# Mutating a helical minibinder against RuvA

The target is RuvA, a subunit of the Holliday junction branch migration complex, from a Clostridia bacterium: MYAYIRGKLAHKDIDFVVVEAAGLGYEIWVSYETLSSLPPVGSEVKLYLYQVVKEDELALYGFGSAQEKQMFIKLISISGIGPKVALSILSGMNVSLLSTAILTGDVKLLAKVKGIGKKTAERIILELKESVGEDAVLLSAASVGVSSGSAVDTVCADALEALESMGLSRSDAYDKVLKARESTDNVAEIVRAVLKGWHTR

The starting design is an 85-residue minibinder: GERRRKVRLAIRLLLRAMLRYLEEAKRKKKPNPEQQAKLPEFMQKAFKQMGILALVFESATDEEMEEYMQRFLEQFKKEVERIVQ

Modelled complex:
């Protein structure tokens, strides 16, 4: 099973591209989101792949990110949703918007995609909300406390946001966060230290 | 290890409870389009906060983990009610 392809982008069409690698031109079906994010023809590209092998179909589906590929795989796991319908969904909504629609239960937004009715939208939400939510949490955890080159102290900001989410007001938490920040750069250590102090008093 | 597995289970259980509550609240209150439009940003913020909480759980005791889950869920429910009231 092909996991990805790296090569020169030889052709762009409406719903597929050709990537040339080792003298072969691979025809790869892509979403509009992926197509629109690709560099000009002639550039080196990497696409994540999903290979379909059936008696009446041999096809490659391509994605600009691992997150997009994982969403595609989740979608085609649903009865009645094949690769072409899944690409249509990803062409109508990027992965971020689609994830949000699933997690908020936005049936109307999902049903605006061509070929997706209310019942299919409801099934997508029901079957995918937990796995999509778990992925969102894991992705968010990877970005905790990471500076973006801004002057804002993201460590303190993230700590305050987490404490607020557990019922502490910013006014109650602010000075405690700043004090804990003096001894650590770790957001989780700051949050835990503040919460432990809050409880023992 | 065992701690990481417990943390993933705790996050999964918390997530399940949050999504169930949101679904029930939407069914009962039937938010109008303006209220529905507030949910995406709110949920994105909630998942960011859960990401931080998952990191806290890596060093927390089991008792702390249960307590923090309950506090998070209670605050989440309050915020949902404010949005769909």
């Amino acid at each position: 099973m092909y996991a990805y392809i790296r090569g020169k982008l030889a052709h762009k069409d409406i719903d597929f591209v050709v990537v040339e690698a080792a003298g072969l031109g691979y025809e790869i079906w892509v979403s509009y989101e992926t197509l629109s994010s690709l560099p000009p023809v002639g550039s080196e590209v990497k696409l994540y792949l999903y290979q379909v092998v059936k008696e009446d179909e041999l096809a490659l589906y391509g994605f600009g990110s691992a997150q997009e590929k994982q969403m595609f795989i989740k979608l085609i796991s649903i009865s009645g949703i094949g690769p072409k319908v899944a690409l249509s969904i990803l062409s109508g909504m990027n992965v971020s918007l689609l994830s949000t629609a699933i997690l908020t239960g936005d049936v109307k937004l999902l049903a605006k995609v061509k070929g997706i009715g209310k019942k299919t939208a409801e099934r997508i939400i029901l079957e995918l909300k937990e796995s999509v939510g778990e992925d969102a949490v894991l992705l968010s955890a990877a970005s905790v406390g990471v500076s973006s080159g801004s002057a804002v102290d993201t460590v303190c900001a993230d700590a305050l946001e987490a404490l607020e989410s557990m019922g502490l007001s910013r006014s109650d938490a602010y000075d405690k966060v700043l004090k804990a920040r003096e001894s650590t750069d770790n957001v989780a250590e700051i949050v835990r230290a503040v919460l432990k102090g809050w409880h023992t008093r | 290890g065992e701690r990481r597995r417990k943390v993933r289970l705790a996050i999964r259980l918390l997530l399940r409870a949050m999504l169930r509550y949101l679904e029930e609240a939407k069914r009962k209150k039937k938010p109008n389009p303006e209220q529905q439009a507030k949910l995406p940003e709110f949920m994105q913020k909630a998942f960011k906060q859960m990401g931080i909480l998952a990191l806290v759980f890596e060093s927390a005791t089991d008792e702390e983990m249960e307590e923090y889950m309950q506090r998070f869920l209670e605050q989440f429910k309050k915020e949902v009610e404010r949005i769909v009231q």

The binder lays three helices across a mostly helical site. Helix 1 meets the target's K129, E130, E134 and V137. Helix 2 runs from the target's T100 and T104, past V137 and V144, to a patch that includes A162, A188 and V191. Helix 3 covers the target's S165, M166, L195 and H199.

Every structure and outcome here comes from a prediction, not from an experiment. Each step mutates the working design, meaning the best one so far, and is compared with it. Mutated positions always belong to the binder.

## Step 1: R12K

R12K is predicted to be harmless. In helix 1, R12 forms a salt bridge with the target's E134. Lysine keeps that bridge and also rests against the glutamate. Either long, positively charged side chain seems able to serve here, and with nothing gained overall, the working design keeps R12.

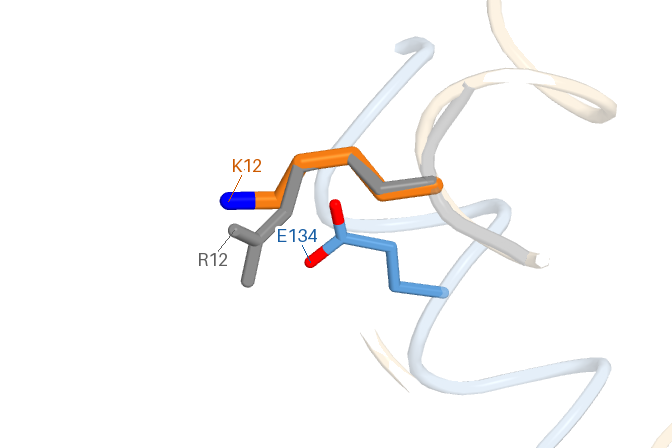
R12K beside the target's E134, with the old side chain in gray, the new one in orange and target residues in blue. In every panel, a dashed line is a polar contact in that particular model; the description keeps to bonds found in a majority of the models.

## Step 2: A54M

The calculation favors A54M. A54, in helix 2, makes no consistent contact with the target, whereas methionine reaches the target's L138. The binder's R8 also gains a contact with L138 and a salt bridge to the target's E134.

A long, flexible nonpolar side chain can cover hydrophobic surface that alanine is too short to reach, which probably explains the gain. M54 enters the working design.

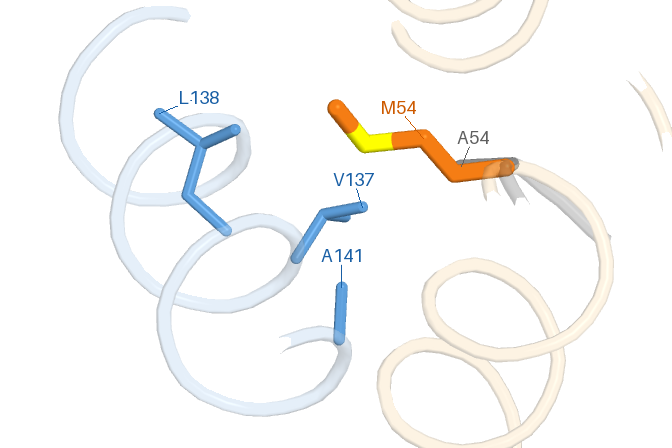
A54M with the target's V137, L138 and A141.

## Step 3: L22S+I52L

Together, L22S+I52L are predicted to be harmful. L22, in helix 1, only grazes the target's L103 and T104, and serine has no lasting contact there. In helix 2, leucine keeps the contacts of I52 with the target's V144, D158 and A162, and adds E161.

The binder's Q49 gains a hydrogen bond to E161, but K48 loses its salt bridge to that residue, while R12 and L15 lose packing against the target's E134 and E130, respectively. Serine may remove useful nonpolar bulk, or leucine's different branching may disturb its neighbors. The two effects cannot be separated, and both mutations are dropped.

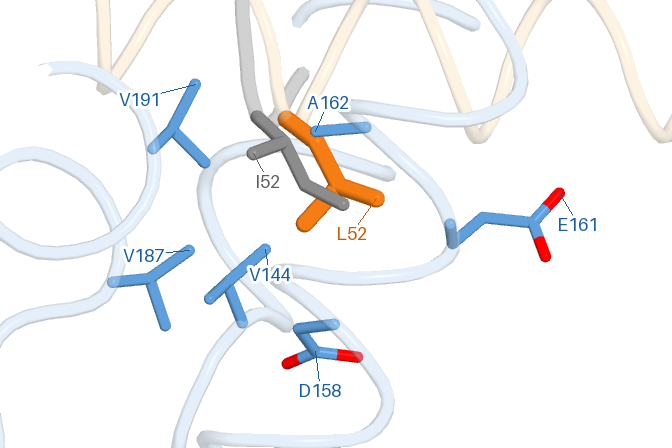
I52L among the target's V144, D158, E161, A162, V187 and V191.

## Step 4: P40T

P40T is strongly disfavored by the calculation. P40, in helix 2, lies against the target's T100 and T104. Threonine trades that packing for hydrogen bonds to the target's T104 and D106, and the binder's L19, Q36 and Q44 pick up contacts too.

Farther away, however, the binder's L15 and R16 lose their hold on the target's E130, including the R16 salt bridge. One reading is that accommodating threonine shifts the binder at the expense of helix 1. New hydrogen bonds do not guarantee a better interface, and P40 stays for this step.

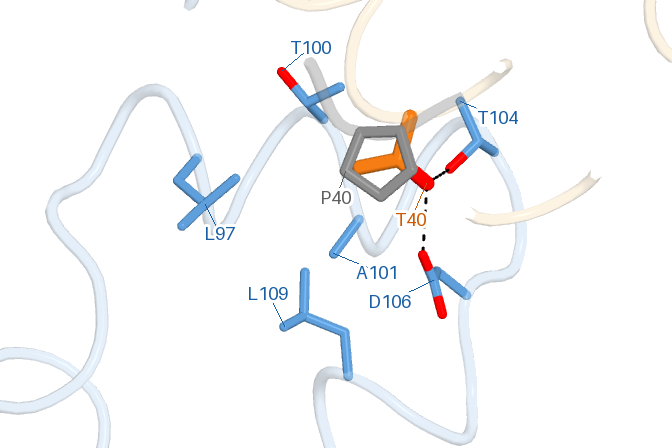
P40T near the target's L97, T100, A101, T104, D106 and L109.

## Step 5: F47I

F47I is predicted to be helpful. In helix 2, F47 sits against the target's L103, G133, A136 and V137. Isoleucine gives up G133 but keeps the others, and the binder's R12, L15 and P40 each lose some packing.

The contacts alone do not explain the improvement. A compact aliphatic side chain may simply fit this nonpolar patch more comfortably than a rigid aromatic ring. I47 joins M54 in the working design.

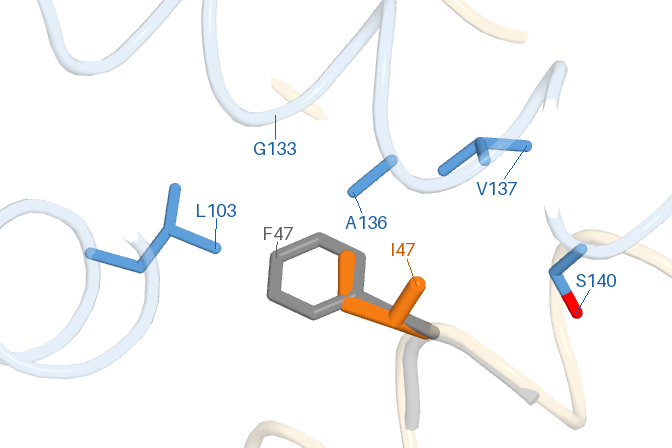
F47I with the target's L103, G133, A136, V137 and S140.

## Step 6: Q44P

Q44P makes no real difference in the calculation. Q44, in helix 2, hydrogen-bonds to the target's T100, and proline replaces that bond with simple packing. The binder's P40 loses touch with T100, and Q75 with the target's M166 and G167.

Proline often disrupts helices, but it may be tolerated because this position lies fairly early in helix 2. The hydrogen bond appears dispensable, though the working design retains Q44.

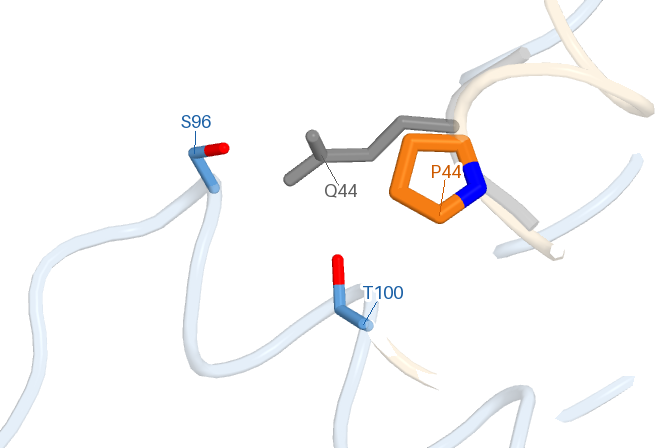
Q44P beside the target's S96 and T100.

## Step 7: P40G+Q49N

The pair P40G+Q49N is favored by the calculation. Both positions are in helix 2. P40 rests on the target's T100, while glycine only skims T100 and T104. Q49 hydrogen-bonds to the backbone of the target's E161 and touches S165; the shorter asparagine gives up that bond and lies against A162 and S165.

The binder's Q36 now hydrogen-bonds to the target's T104, including its backbone, and L22 gains contact with T104 as L39 loses it. Smaller residues may let the helix settle differently, but neither mutation can be credited alone. The result does suggest that the penalty in step 4 owes more to adding threonine than to removing proline. Both mutations are carried forward.

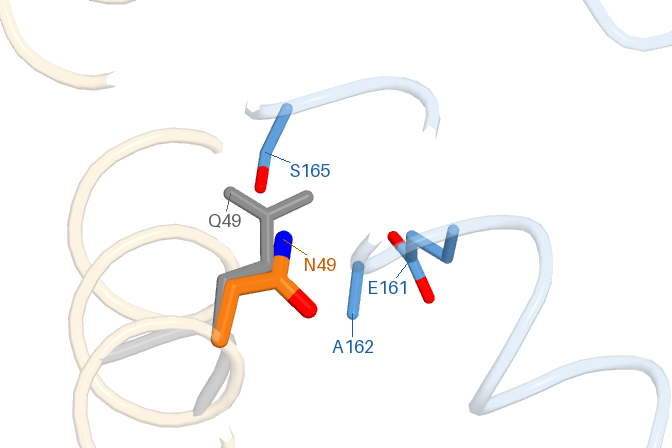
Q49N with the target's E161, A162 and S165.

## Step 8: E67M

E67M is predicted to be neutral. In helix 3, E67 touches and hydrogen-bonds to the target's H199. Methionine keeps only the packing, while the neighboring Y68 gains a hydrogen bond to that histidine, perhaps making up the loss. The working design keeps E67.

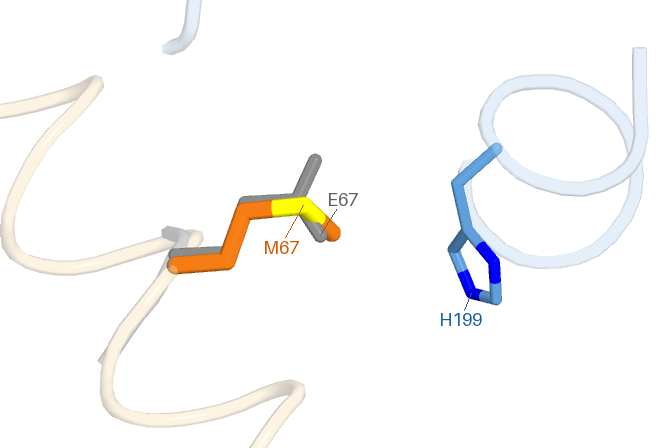
E67M next to the target's H199.

## Step 9: G51A

The calculation is indifferent to G51A. G51, in helix 2, makes only glancing contact with the target's V137, S140 and A141. Alanine's methyl group settles against S140 and A141, but the binder's K48 loses a backbone hydrogen bond to S140. There seems to be room for a methyl group without any net benefit, so G51 remains.

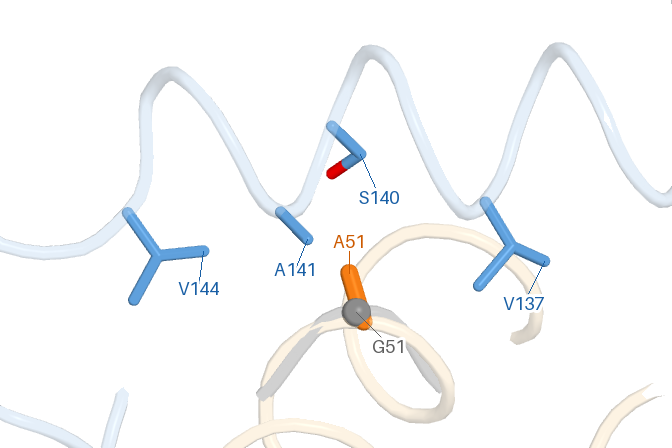
G51A facing the target's V137, S140, A141 and V144.

## Step 10: L19F+S59G

L19F+S59G comes out as harmless in the prediction. In helix 1, phenylalanine meets the same target residues as L19, namely L103, K129 and E130. In helix 2, S59 touches the target's R192 and hydrogen-bonds to it through both side chain and backbone, whereas glycine hardly reaches it.

The binder's L55 gains a backbone hydrogen bond to R192 while losing contact with the target's A188, and L15 gains contact with the target's V137. Each mutation may be tolerated, or their effects may cancel. Neither is kept.

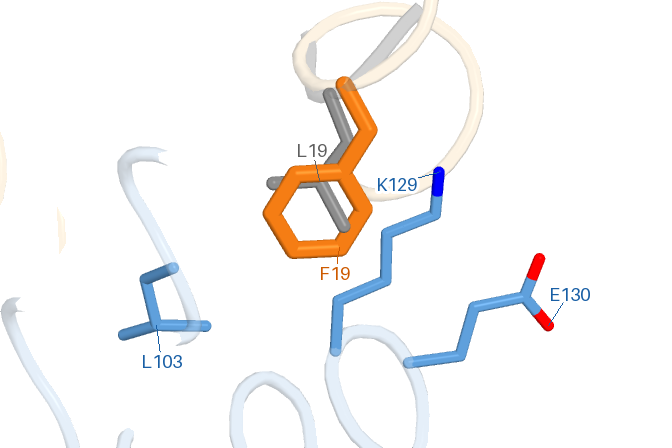
L19F against the target's L103, K129 and E130.

## Step 11: S59E

S59E is also predicted to leave the design about where it is. Glutamate lies against the target's R192 but loses serine's hydrogen bonds, and no salt bridge appears despite the opposite charges. As in step 10, the serine's bonds look inessential. The working design is unchanged.

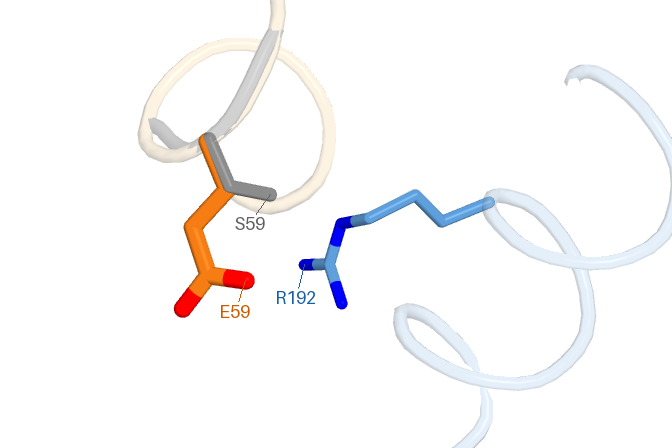
S59E beside the target's R192.

## Step 12: L19P

L19P is disfavored by the calculation. Where L19 spans the target's L103, K129 and E130, proline reaches only K129. The binder's E23 loses its salt bridge to K129, L22 loses contact with the target's T104, and Q36 loses its hydrogen bond to the T104 backbone. R12 and L15 gain some packing, evidently not enough.

Proline lacks a backbone NH and probably distorts helix 1, besides covering less surface than leucine or phenylalanine. Unlike position 44, this position does not accept it, and L19 stays.

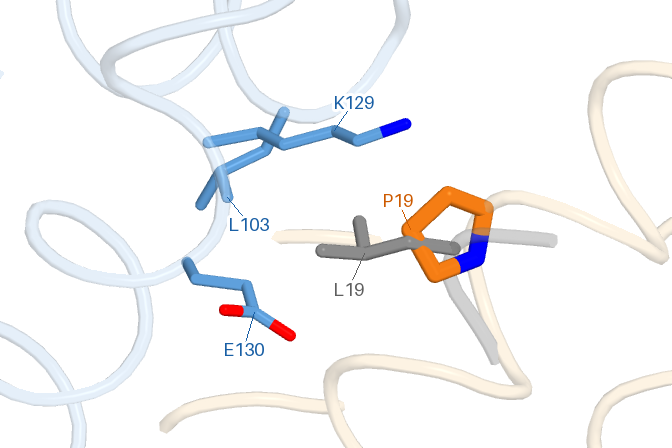
L19P with the target's L103, K129 and E130.

## Step 13: L55Y+Y68I

The prediction marks L55Y+Y68I as harmful. L55, in helix 2, nestles against the target's A141, V144 and A188. Tyrosine leaves A141 and extends to E189 and R192. In helix 3, Y68 covers the target's M166 and L195, but isoleucine reaches only M166.

The surrounding packing changes too. The binder's I52 leaves the target's A162 and V187 for A188, which V56 no longer touches. A new salt bridge from the binder's K45 to the target's E161 does not rescue the pair. Crowding at 55, lost coverage at 68, or both could be responsible, and both mutations are discarded.

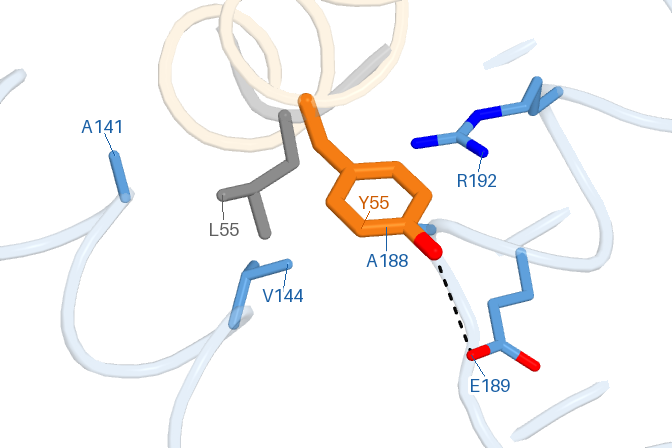
L55Y among the target's A141, V144, A188, E189 and R192.

## Step 14: Q75E

Q75E is predicted to have little effect. In helix 3, glutamine and glutamate both lie along the target's S165, M166 and G167. The two have nearly the same shape, and the added charge finds no salt-bridge partner, which may explain the tie. Q75 is retained.

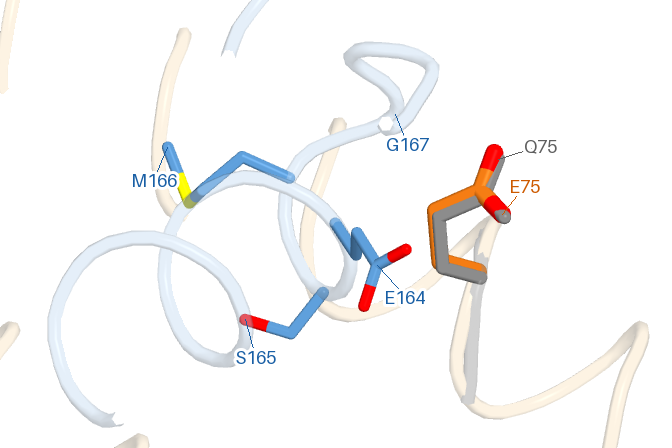
Q75E near the target's E164, S165, M166 and G167.

## Step 15: L15I

According to the calculation, L15I is harmless. In helix 1, isoleucine preserves leucine's contacts with the target's G133 and E134 and adds V137, while the binder's K48 loses its backbone hydrogen bond to the target's S140. Either aliphatic shape appears adequate, and L15 stays.

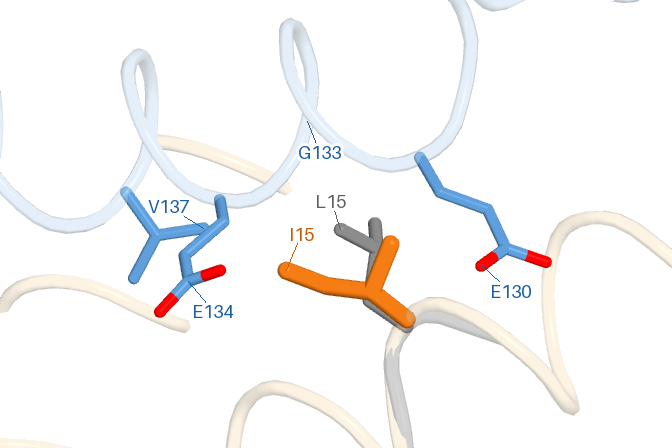
L15I with the target's E130, G133, E134 and V137.

## Step 16: L22I

The calculation neither favors nor disfavors L22I. L22, in helix 1, rests against the target's T104, while isoleucine only brushes L103 and T104. Close contact here seems unnecessary when the side chain stays similar in size and character, though this does not settle what serine does in step 3. The mutation is not adopted.

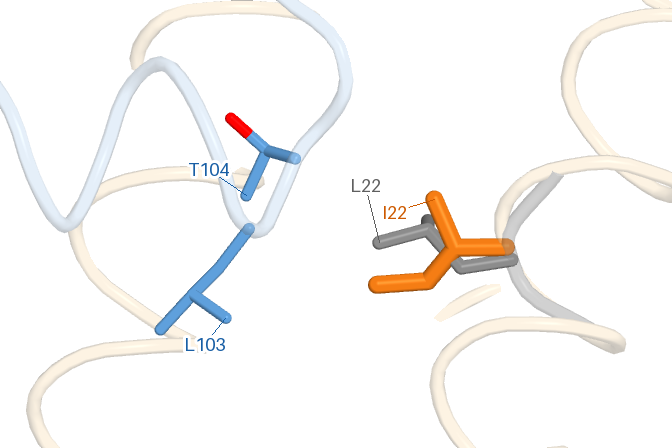
L22I beside the target's L103 and T104.

## The resulting design

The best design is the one from step 7, which carries P40G+F47I+Q49N+A54M: GERRRKVRLAIRLLLRAMLRYLEEAKRKKKPNPEQQAKLGEFMQKAIKNMGILMLVFESATDEEMEEYMQRFLEQFKKEVERIVQ

The calculation favors it over the starting design by a wide margin and is confident in its modelled interface.

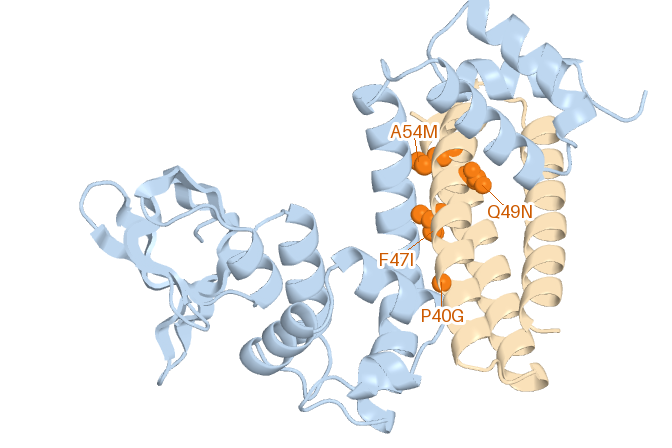
The final complex, with the target in pale blue, the binder in pale orange and the side chains that differ from the start as orange spheres.

## What this target wants from a binder

The predictions favor a well-fitted nonpolar face on helix 2. The clearest individual gains come from isoleucine at binder position 47, against the target's L103, A136 and V137, and methionine at 54, reaching L138 and A141. The binder's I52, L55 and V56 continue this face toward the target's A162, V144, A188 and V191, and Y68 in helix 3 covers M166 and L195. Glycine at 40 and asparagine at 49 are favored as a pair.

On helix 1, the predictions support a sizeable nonpolar residue at 19 and accept leucine or isoleucine at 15 and 22. Salt bridges join the binder's R12, R16 and E23 to the target's E134, E130 and K129, and lysine serves equally well at 12. The hydrogen bonds made by binder positions 44, 59 and 67 appear replaceable.

The predictions argue against threonine at 40 above all, and also against proline at 19 and the combinations L22S+I52L and L55Y+Y68I. Each of these adds contacts somewhere while losing established ones elsewhere, so a mutation is best judged by what happens across the whole interface.